# Fitting an antibody to a helical surface of SdhE

How can a binder cover exposed nonpolar side chains while satisfying the charged groups between them? This site poses that problem, with methionine, leucine and isoleucine lying among aspartates and arginines. The target is FAD assembly factor SdhE from Piscirickettsiaceae, and the binder is an antibody Fv.

Target sequence: MTKMQDSETQQAWLNRTLFQCKRGNLETELLLVAYAPKLLTASKQQQTLFLKLLNESDQDLFYWLLPNSLAQRPSCSWIPEEYQTLIMDIRDNYLISTR

Starting design: VH: EVQLVESGGGLVQPGGSLRLSCAASGFTLSLYMNNWVRQAPGKGLEWVGQILNLGLGGTTHYAESVKGRFTISRDDSKNSLYLQMNSLKTEDTAVYYCARLLKDDFIGNDYWGQGTTVTVSS VL: DIVMTQTPLSLSVTPGQPASISCKSSQSVIDLLLSHTLNWVLQKPGQSPQRLIYEASNRDSGVPDRFSGSGSGTDFTLKISRVEAEDVGVYYCMQSLSTYTFGQGTKLEIK

The two are predicted to dock like this:
């Protein structure tokens, strides 16, 4: 319970982060938006990594998050090492949350 | 280089308790879903439970056969996974493995420990 | 709970001959992101389990190409094109859609 005084700051951070999740591709946006609330209890390093991910190109985010939606894509795409566990978590959170 | 090492197995009477440990090295345990899987003598593999990585809320889930008797926990400062087993039954006799089982596999291989043996008998 | 049913439960194969193992799930194991959450795991004698195949058909690193996985939905097959002595052990299918469930295992022996 180390962050008792942070509730207003956390909500403001979440609102800004949710706005930055908006995308032209709806499926990409849904995965990012579904995950962002989990970051309220994450480390600062994890929050910073997510915000860095949001600055990657929409094409890269689509390939990393939704590779099986591509009829002609290879079975593997190159996810930068720093993002691999985060991308895994974003996908798995969506699968758990929508079940 | 990635290693999972189980310990804490032994002989215990029915109704007793035992705590298993799994020390992880070569990766940060809290970044991955980690599991306990068991294998009774001469039998197949049975999933026991998991603890989700911190990015997914760190919650625990259990097989119906152990729900209410077993508790999984994690100590991030020691990079270790635990299985607290209470109200043990003879059917809990098994080799217990800790395992990093990846749901999405673009990060590489699963890893399993060597196992620790639990024998529940009078 | 998703039940995984393997056939056969035991195989005895002459070295160099093919082997085939079937796995059926009680419900589809395709997730909402279109991944086939079906895996094949081998436990060699005296060893811990190791994954061979993920996402129904993808070989893990270091797995020989004589192993191939196929299938979709509820019906899956592991094939070994030419069985070698090192292939002995127990093969499990495992679903990873909702927690984890293993099949009963198929014991492969050399004849």
């Amino acid at each position: 319970m180390t962050k008792m005084q942070d509730s207003e700051t956390q909500q403001a951070w979440l609102n800004r982060t949710l706005f930055q999740c908006k995308r032209g591709n709806l499926e990409t946006e849904l995965l990012l938006v579904a995950y962002a609330p989990k970051l309220l209890t994450a480390s600062k390093q994890q929050q910073t990594l997510f915000l860095k991910l949001l600055n990657e190109s929409d094409q890269d985010l689509f390939y990393w998050l939704l590779p099986n939606s591509l009829a002609q894509r290879p079975s593997c795409s190159w996810i930068p090492e720093e993002y691999q566990t985060l991308i895994m978590d974003i996908r798995d959170n969506y699968l758990i949350s929508t079940r | 280089e990635v290693q999972l090492v189980e310990s804490g197995g032994g002989l215990v009477q029915p109704g007793g308790s035992l705590r298993l440990s799994c020390a992880a090295s070569g990766f940060t345990l809290s970044l991955y879903m980690n599991n306990w899987v068991r294998q009774a003598p001469g039998k197949g593999l049975e999933w026991v439970g998991q603890i989700l990585n911190l990015g997914l809320g760190g919650t625990t889930h259990y097989a119906e056969s152990v729900k209410g008797r077993f508790t999984i926990s994690r100590d991030d400062s020691k990079n270790s996974l635990y299985l607290q087993m209470n109200s043990l039954k003879t059917e809990d006799t098994a080799v217990y493995y800790c395992a990093r089982l990846l749901k999405d596999d673009f990060i590489g291989n699963d890893y399993w420990g060597q196992g620790t043996t639990v024998t529940v008998s009078s | 709970d998703i039940v995984m049913t393997q056939t056969p439960l035991s195989l005895s194969v002459t070295p160099g001959q093919p082997a085939s193992i079937s796995c059926k799930s009680s419900q589809s194991v395709i997730d909402l992101l279109l991944s086939h959450t079906l895996n094949w795991v081998l436990q060699k004698p005296g060893q811990s389990p190791q994954r061979l195949i993920y996402e129904a058909s993808n070989r893990d690193s270091g797995v020989p190409d004589r192993f191939s996985g196929s299938g979709s939905g509820t019906d899956f097959t592991l094939k070994i094109s030419r069985v070698e002595a090192e292939d002995v052990g127990v093969y499990y299918c495992m679903q990873s859609l909702s927690t984890y469930t293993f099949g009963q295992g198929t014991k492969l022996e050399i004849k």

Every structure and binding outcome here is a prediction, with no affinity measurement behind it. Binder residues are marked HC (heavy chain) or LC (light chain), and unmarked residues belong to the target. Numbering runs sequentially along each chain.

## CDR-H2 and the light-chain loops

Problem: What happens on changing HC leucine 56 to arginine and LC leucine 34 to glutamine?

Solution: The candidate is predicted to bind far more weakly than the start. HC Leu56 in CDR-H2 originally rests against Asp89 and Asn93, and LC Leu34 in CDR-L1 against Asn68. The polar replacements yield no reliable pose, so their contacts are unknown.

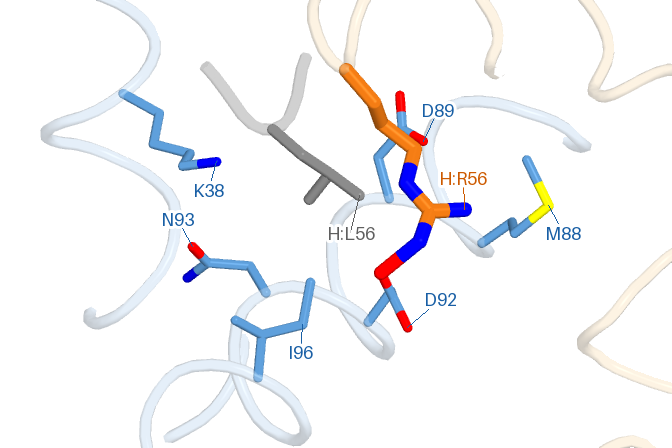
HC leucine 56 to arginine near Asp89 and Asn93, with the old side chain gray, the new orange and target residues blue. In every panel, a dashed line is a polar contact in that particular model; some don't hold up in repeat predictions, and the text doesn't count them.

Problem: What about HC glycine 57 to glutamate with LC leucine 97 to valine, in CDR-L3?

Solution: The pair is expected to hurt greatly. Neither original residue holds a steady target contact, and the candidate cannot be placed confidently, so contacts leave the loss unexplained.

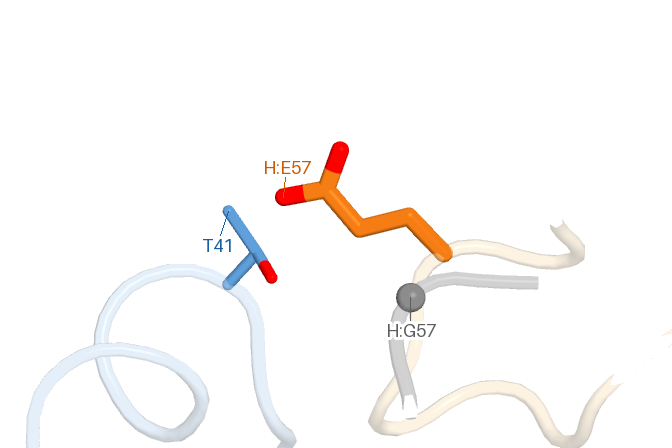
HC glycine 57 to glutamate near Thr41, overlaid on the earlier pose.

Problem: How do HC leucine 52 to tryptophan and LC leucine 33 to tryptophan fare?

Solution: They come out far behind in the prediction, without a dependable pose. HC Leu52 only grazes Ile96, but LC Leu33 nestles among target Leu31, Arg91, Tyr94 and Leu95. Either indole may be too bulky.

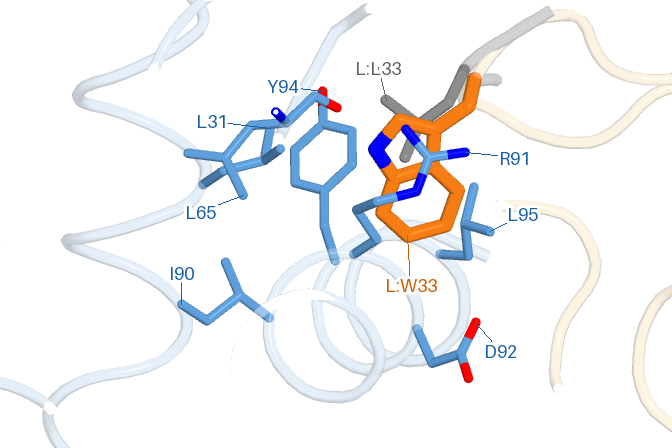
LC leucine 33 to tryptophan near Arg91, Tyr94 and Leu95, overlaid on the earlier pose.

Problem: What follows from HC glycine 55 to tyrosine with LC leucine 34 to valine?

Solution: Predicted binding weakens sharply, and no convincing pose emerges. Beforehand, the HC Gly55 backbone hydrogen-bonds to Tyr35 and LC Leu34 touches Asn68. Glycine may permit a loop shape that tyrosine resists, though its role is not isolated here.

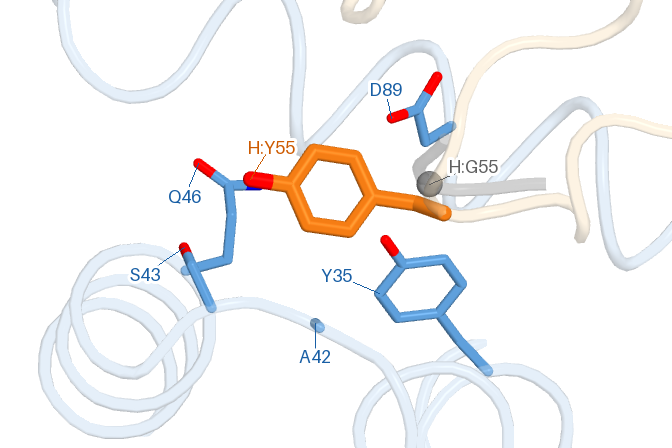
HC glycine 55 to tyrosine near Tyr35 and Asp89, overlaid on the earlier pose.

## Around Asp89 and Asp92

Problem: What does HC aspartate 104 to tryptophan do in CDR-H3?

Solution: It is predicted to strengthen binding and enters the working design. A salt bridge to Arg91 gives way to packing against Pro67, Met88, Arg91, Asp92 and Leu95, plus a hydrogen bond to Asp92. HC Phe106 gains contact with Arg91, while HC Lys103 loses its packing on Asp92. The indole probably suits this mixed patch by offering both a broad nonpolar face and a hydrogen-bond donor.

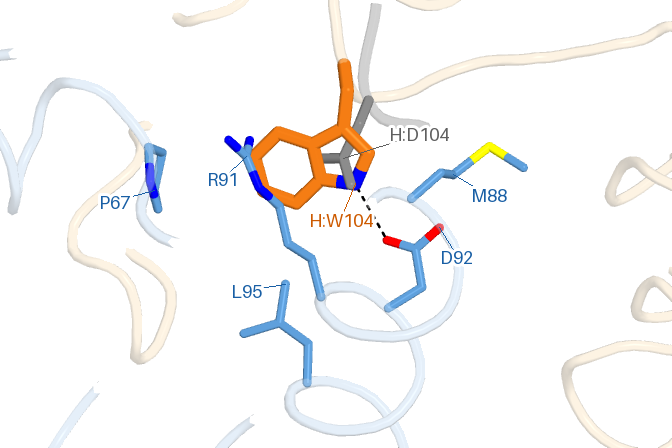
HC aspartate 104 to tryptophan among Met88, Arg91, Asp92 and Leu95.

Problem: What comes of HC asparagine 53 to serine with LC serine 98 to arginine?

Solution: The pair is expected to help, and both are kept. HC Ser53 preserves the CDR-H2 hydrogen bond to Asp89. In CDR-L3, LC Arg98 turns a glancing contact with Arg99 into packing, despite their like charges. HC Asp105 and HC Phe106 reach Cys76, while contacts with Pro67 and Leu95 are lost. Neither substitution can take sole credit.

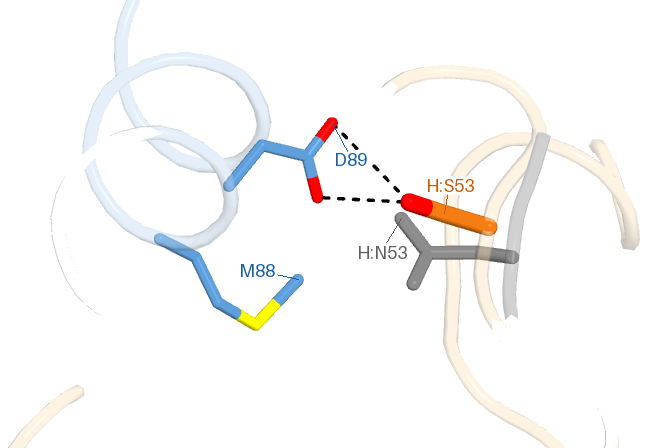
HC asparagine 53 to serine beside Met88 and Asp89.

## The CDR-L1 and CDR-H2 flanks

Problem: Does changing LC leucine 32 to isoleucine matter?

Solution: It is expected to reduce affinity and is dropped. LC Ile32 packs against Tyr94, where leucine only brushes Tyr94, Leu95 and Thr98. However, HC Trp104 loses packing on Asp92 and HC Asp105 on Cys76, suggesting that the altered branching disturbs the fit elsewhere.

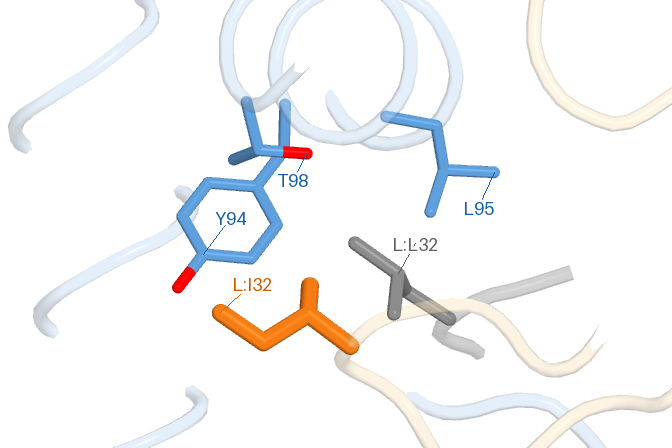
LC leucine 32 to isoleucine beside Tyr94, Leu95 and Thr98.

Problem: And LC serine 35 to glutamine?

Solution: Predicted binding is essentially unchanged, and the working design keeps serine. Its hydrogen bond to Asn68 disappears, glutamine finds no lasting partner, and HC Trp104 loses packing on Asp92. The hydrogen bond appears dispensable.

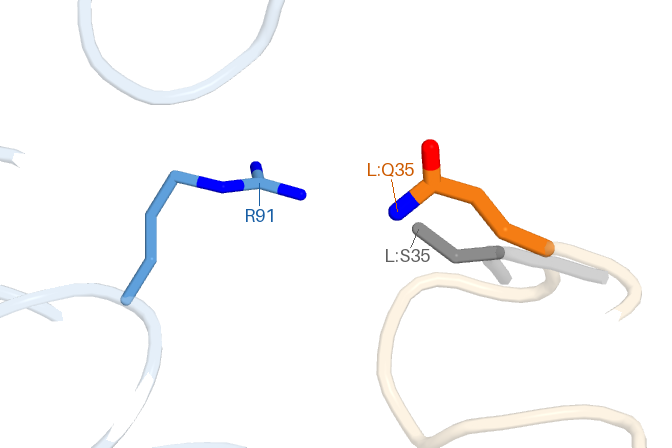
LC serine 35 to glutamine with Arg91, the old binder overlaid on the new pose.

Problem: What is the effect of HC glycine 55 to glutamate alone?

Solution: It is predicted to weaken binding severely. Glycine's backbone bonds to Tyr35, whereas the candidate has no trustworthy pose. A side chain may crowd or strain this loop, and nearby Asp89 could add charge repulsion.

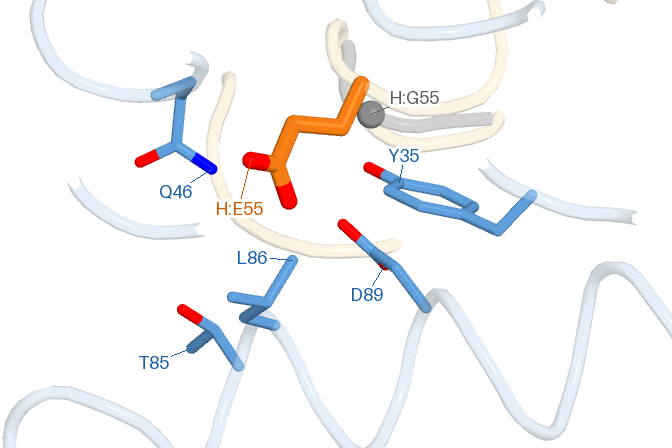
HC glycine 55 to glutamate near Tyr35 and Asp89, overlaid on the earlier pose.

Problem: How does LC leucine 34 to phenylalanine compare?

Solution: It comes out about level in the prediction and is not adopted. Leucine's packing and backbone hydrogen bond with Asn68 dwindle to a light touch, and HC Asp105 leaves Cys76. These contacts seem to contribute little.

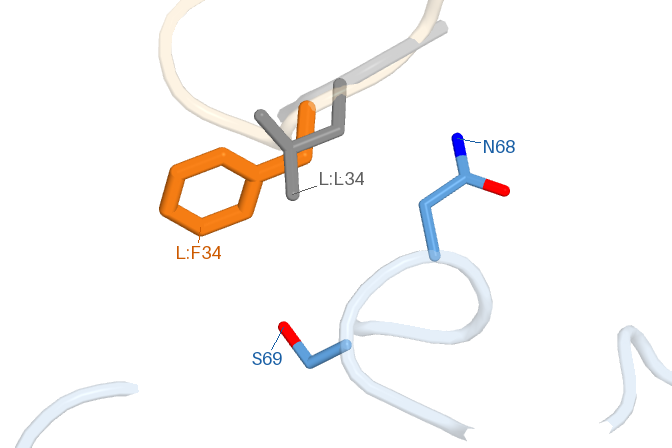
LC leucine 34 to phenylalanine beside Asn68 and Ser69.

Problem: What about HC leucine 56 to phenylalanine?

Solution: This candidate is predicted to bind much more weakly. Leucine lies against Asp89 and Asn93, but the ring gives no credible pose. Both are nonpolar, so size or shape probably matters here.

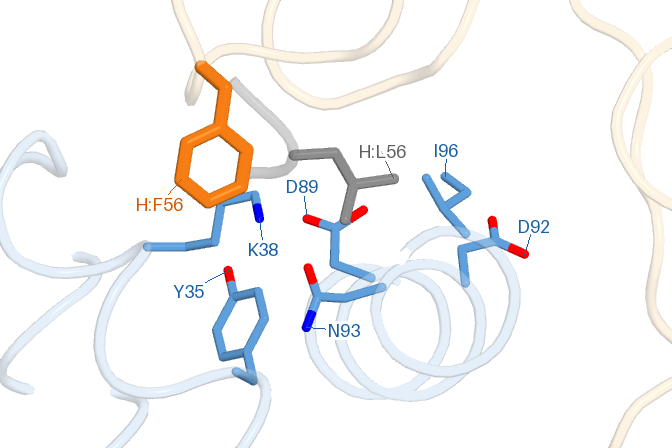
HC leucine 56 to phenylalanine near Asp89 and Asn93, overlaid on the earlier pose.

## CDR-H3 and its neighboring loops

Problem: What results from HC tryptophan 104 to aspartate with LC leucine 33 to tyrosine?

Solution: The combination is expected to hurt badly. The pose shifts, and HC Asp104 replaces none of tryptophan's contacts. LC Tyr33 retains packing on Arg91, Tyr94 and Leu95, adds target Leu31 and hydrogen-bonds to the Arg91 backbone. Yet CDR-L1's backbone bonds to Asn68 and CDR-H3's contacts with Cys76 vanish. Losing the indole is a plausible cause, though tyrosine may contribute.

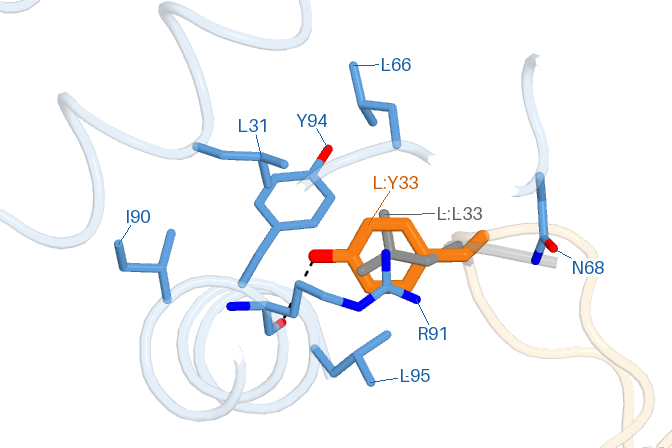
LC leucine 33 to tyrosine among target Leu31, Arg91, Tyr94 and Leu95.

Problem: How do HC lysine 103 to arginine and HC isoleucine 107 to valine perform?

Solution: Together they are expected to enhance affinity, and both join the working design. Where lysine skims Asp92, HC Arg103 forms a salt bridge and also lies against Ile96. HC Val107 meets Gln84 instead of grazing Cys76. HC Leu56 gains Tyr35 as HC Gly55 loses its bond there, and HC Asp105 and HC Phe106 leave Cys76. The salt bridge may explain the gain, but neither substitution is tested alone.

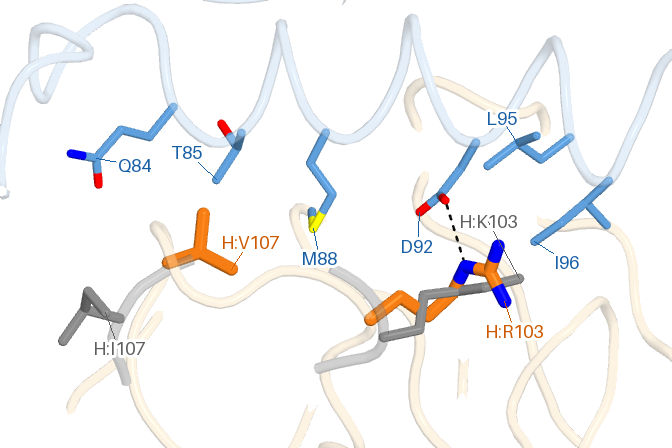
HC lysine 103 to arginine and HC isoleucine 107 to valine near Gln84, Asp92 and Ile96, the old binder overlaid on the new pose.

Problem: What happens with HC leucine 56 to glutamate and LC arginine 98 to asparagine?

Solution: Expected affinity falls steeply, and the pose becomes uncertain. In the working design, HC Leu56 contacts Tyr35, Asp89, Asp92 and Asn93, while LC Arg98 only skirts Leu95, Ile96 and Thr98. Replacing a well-fitted leucine with an acid beside two aspartates is the likelier cause.

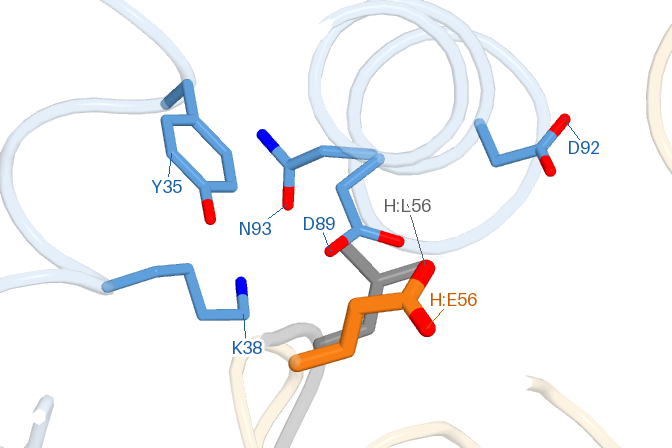
HC leucine 56 to glutamate near Asp89 and Asp92, overlaid on the earlier pose.

Problem: Where do HC glycine 55 to histidine and HC arginine 103 to tyrosine lead?

Solution: The candidate comes out far behind in the prediction. HC His55 packs against Gln46 and hydrogen-bonds to Asp89, where glycine makes only faint contacts. HC Tyr103 trades the Asp92 salt bridge and Ile96 packing for a hydrogen bond to Asp92. CDR-L1 gains Thr98 and Pro67, but HC Phe106 loses Met88 and LC Leu33 loses Arg91. The new contacts apparently fail to compensate.

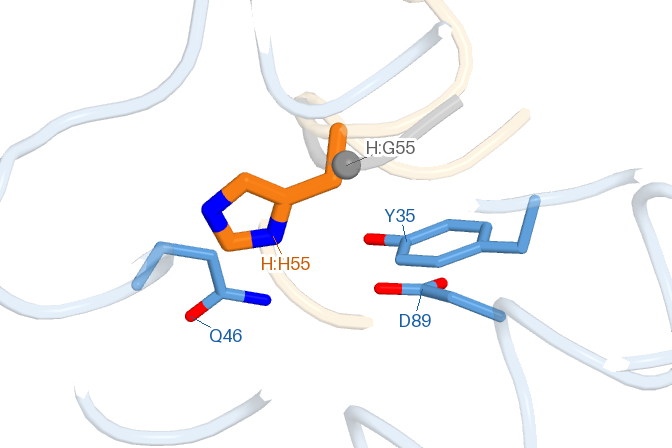
HC glycine 55 to histidine beside Tyr35, Gln46 and Asp89.

Problem: What does returning HC tryptophan 104 to aspartate and LC arginine 98 to serine do?

Solution: The pair is predicted to weaken binding, so the working design stands. HC Asp104 forms salt bridges with Arg73 and Arg91, and LC Ser98 hydrogen-bonds to Arg99. HC Gly55 regains Tyr35 as HC Leu56 loses it, and LC Leu32 leaves Tyr94. The added polar contacts seem worth less than tryptophan's coverage of Met88, Arg91, Asp92 and Leu95.

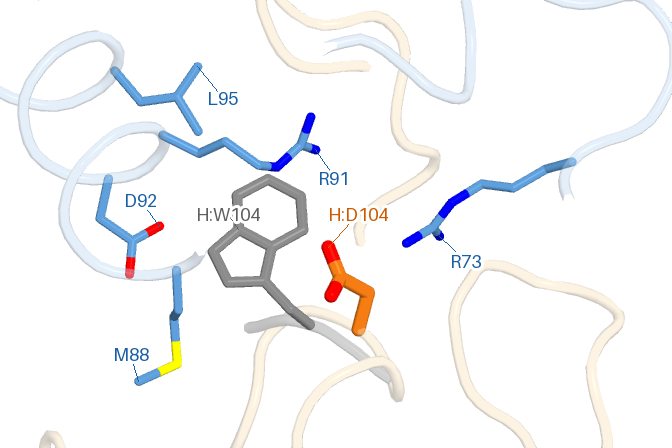
HC tryptophan 104 to aspartate near Arg73, Arg91 and Asp92.

## The whole interface

The best design is predicted to bind far more tightly than the start. It carries HC Ser53, HC Arg103, HC Trp104, HC Val107 and LC Arg98.

Final design: VH: EVQLVESGGGLVQPGGSLRLSCAASGFTLSLYMNNWVRQAPGKGLEWVGQILSLGLGGTTHYAESVKGRFTISRDDSKNSLYLQMNSLKTEDTAVYYCARLLRWDFVGNDYWGQGTTVTVSS VL: DIVMTQTPLSLSVTPGQPASISCKSSQSVIDLLLSHTLNWVLQKPGQSPQRLIYEASNRDSGVPDRFSGSGSGTDFTLKISRVEAEDVGVYYCMQSLRTYTFGQGTKLEIK

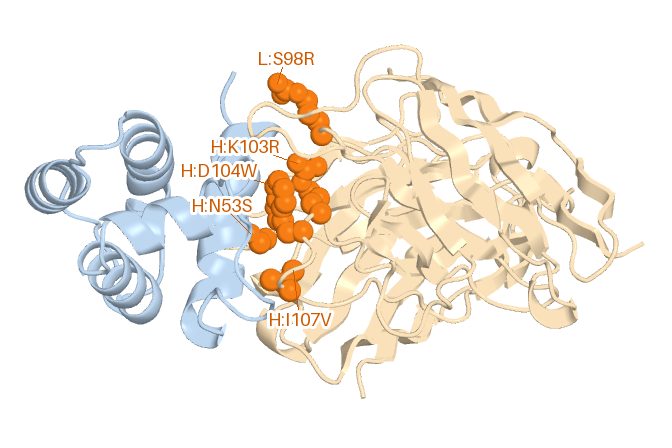
The final complex, with the target pale blue, the binder pale orange and changed side chains as orange spheres.

The predictions favor covering the target helix from Gln84 to Ile96. The clearest preference is a large aromatic hydrogen-bond donor at HC 104. Around it, HC Tyr32 and HC Phe106 cover Met88, and LC Leu33 fits against Tyr94 and Leu95. With support only from paired substitutions, they also favor arginine at HC 103 facing Asp92, a small donor at HC 53 facing Asp89, and valine at HC 107.

The predictions favor keeping glycine at HC 55 and leucine at HC 56, and avoiding rings or charges at either. Aromatics at LC 33 look risky, though they appear only in pairs, while LC 34 and LC 35 tolerate some change near Asn68. Extra polar contacts are not favored when they cost packing on the central helix.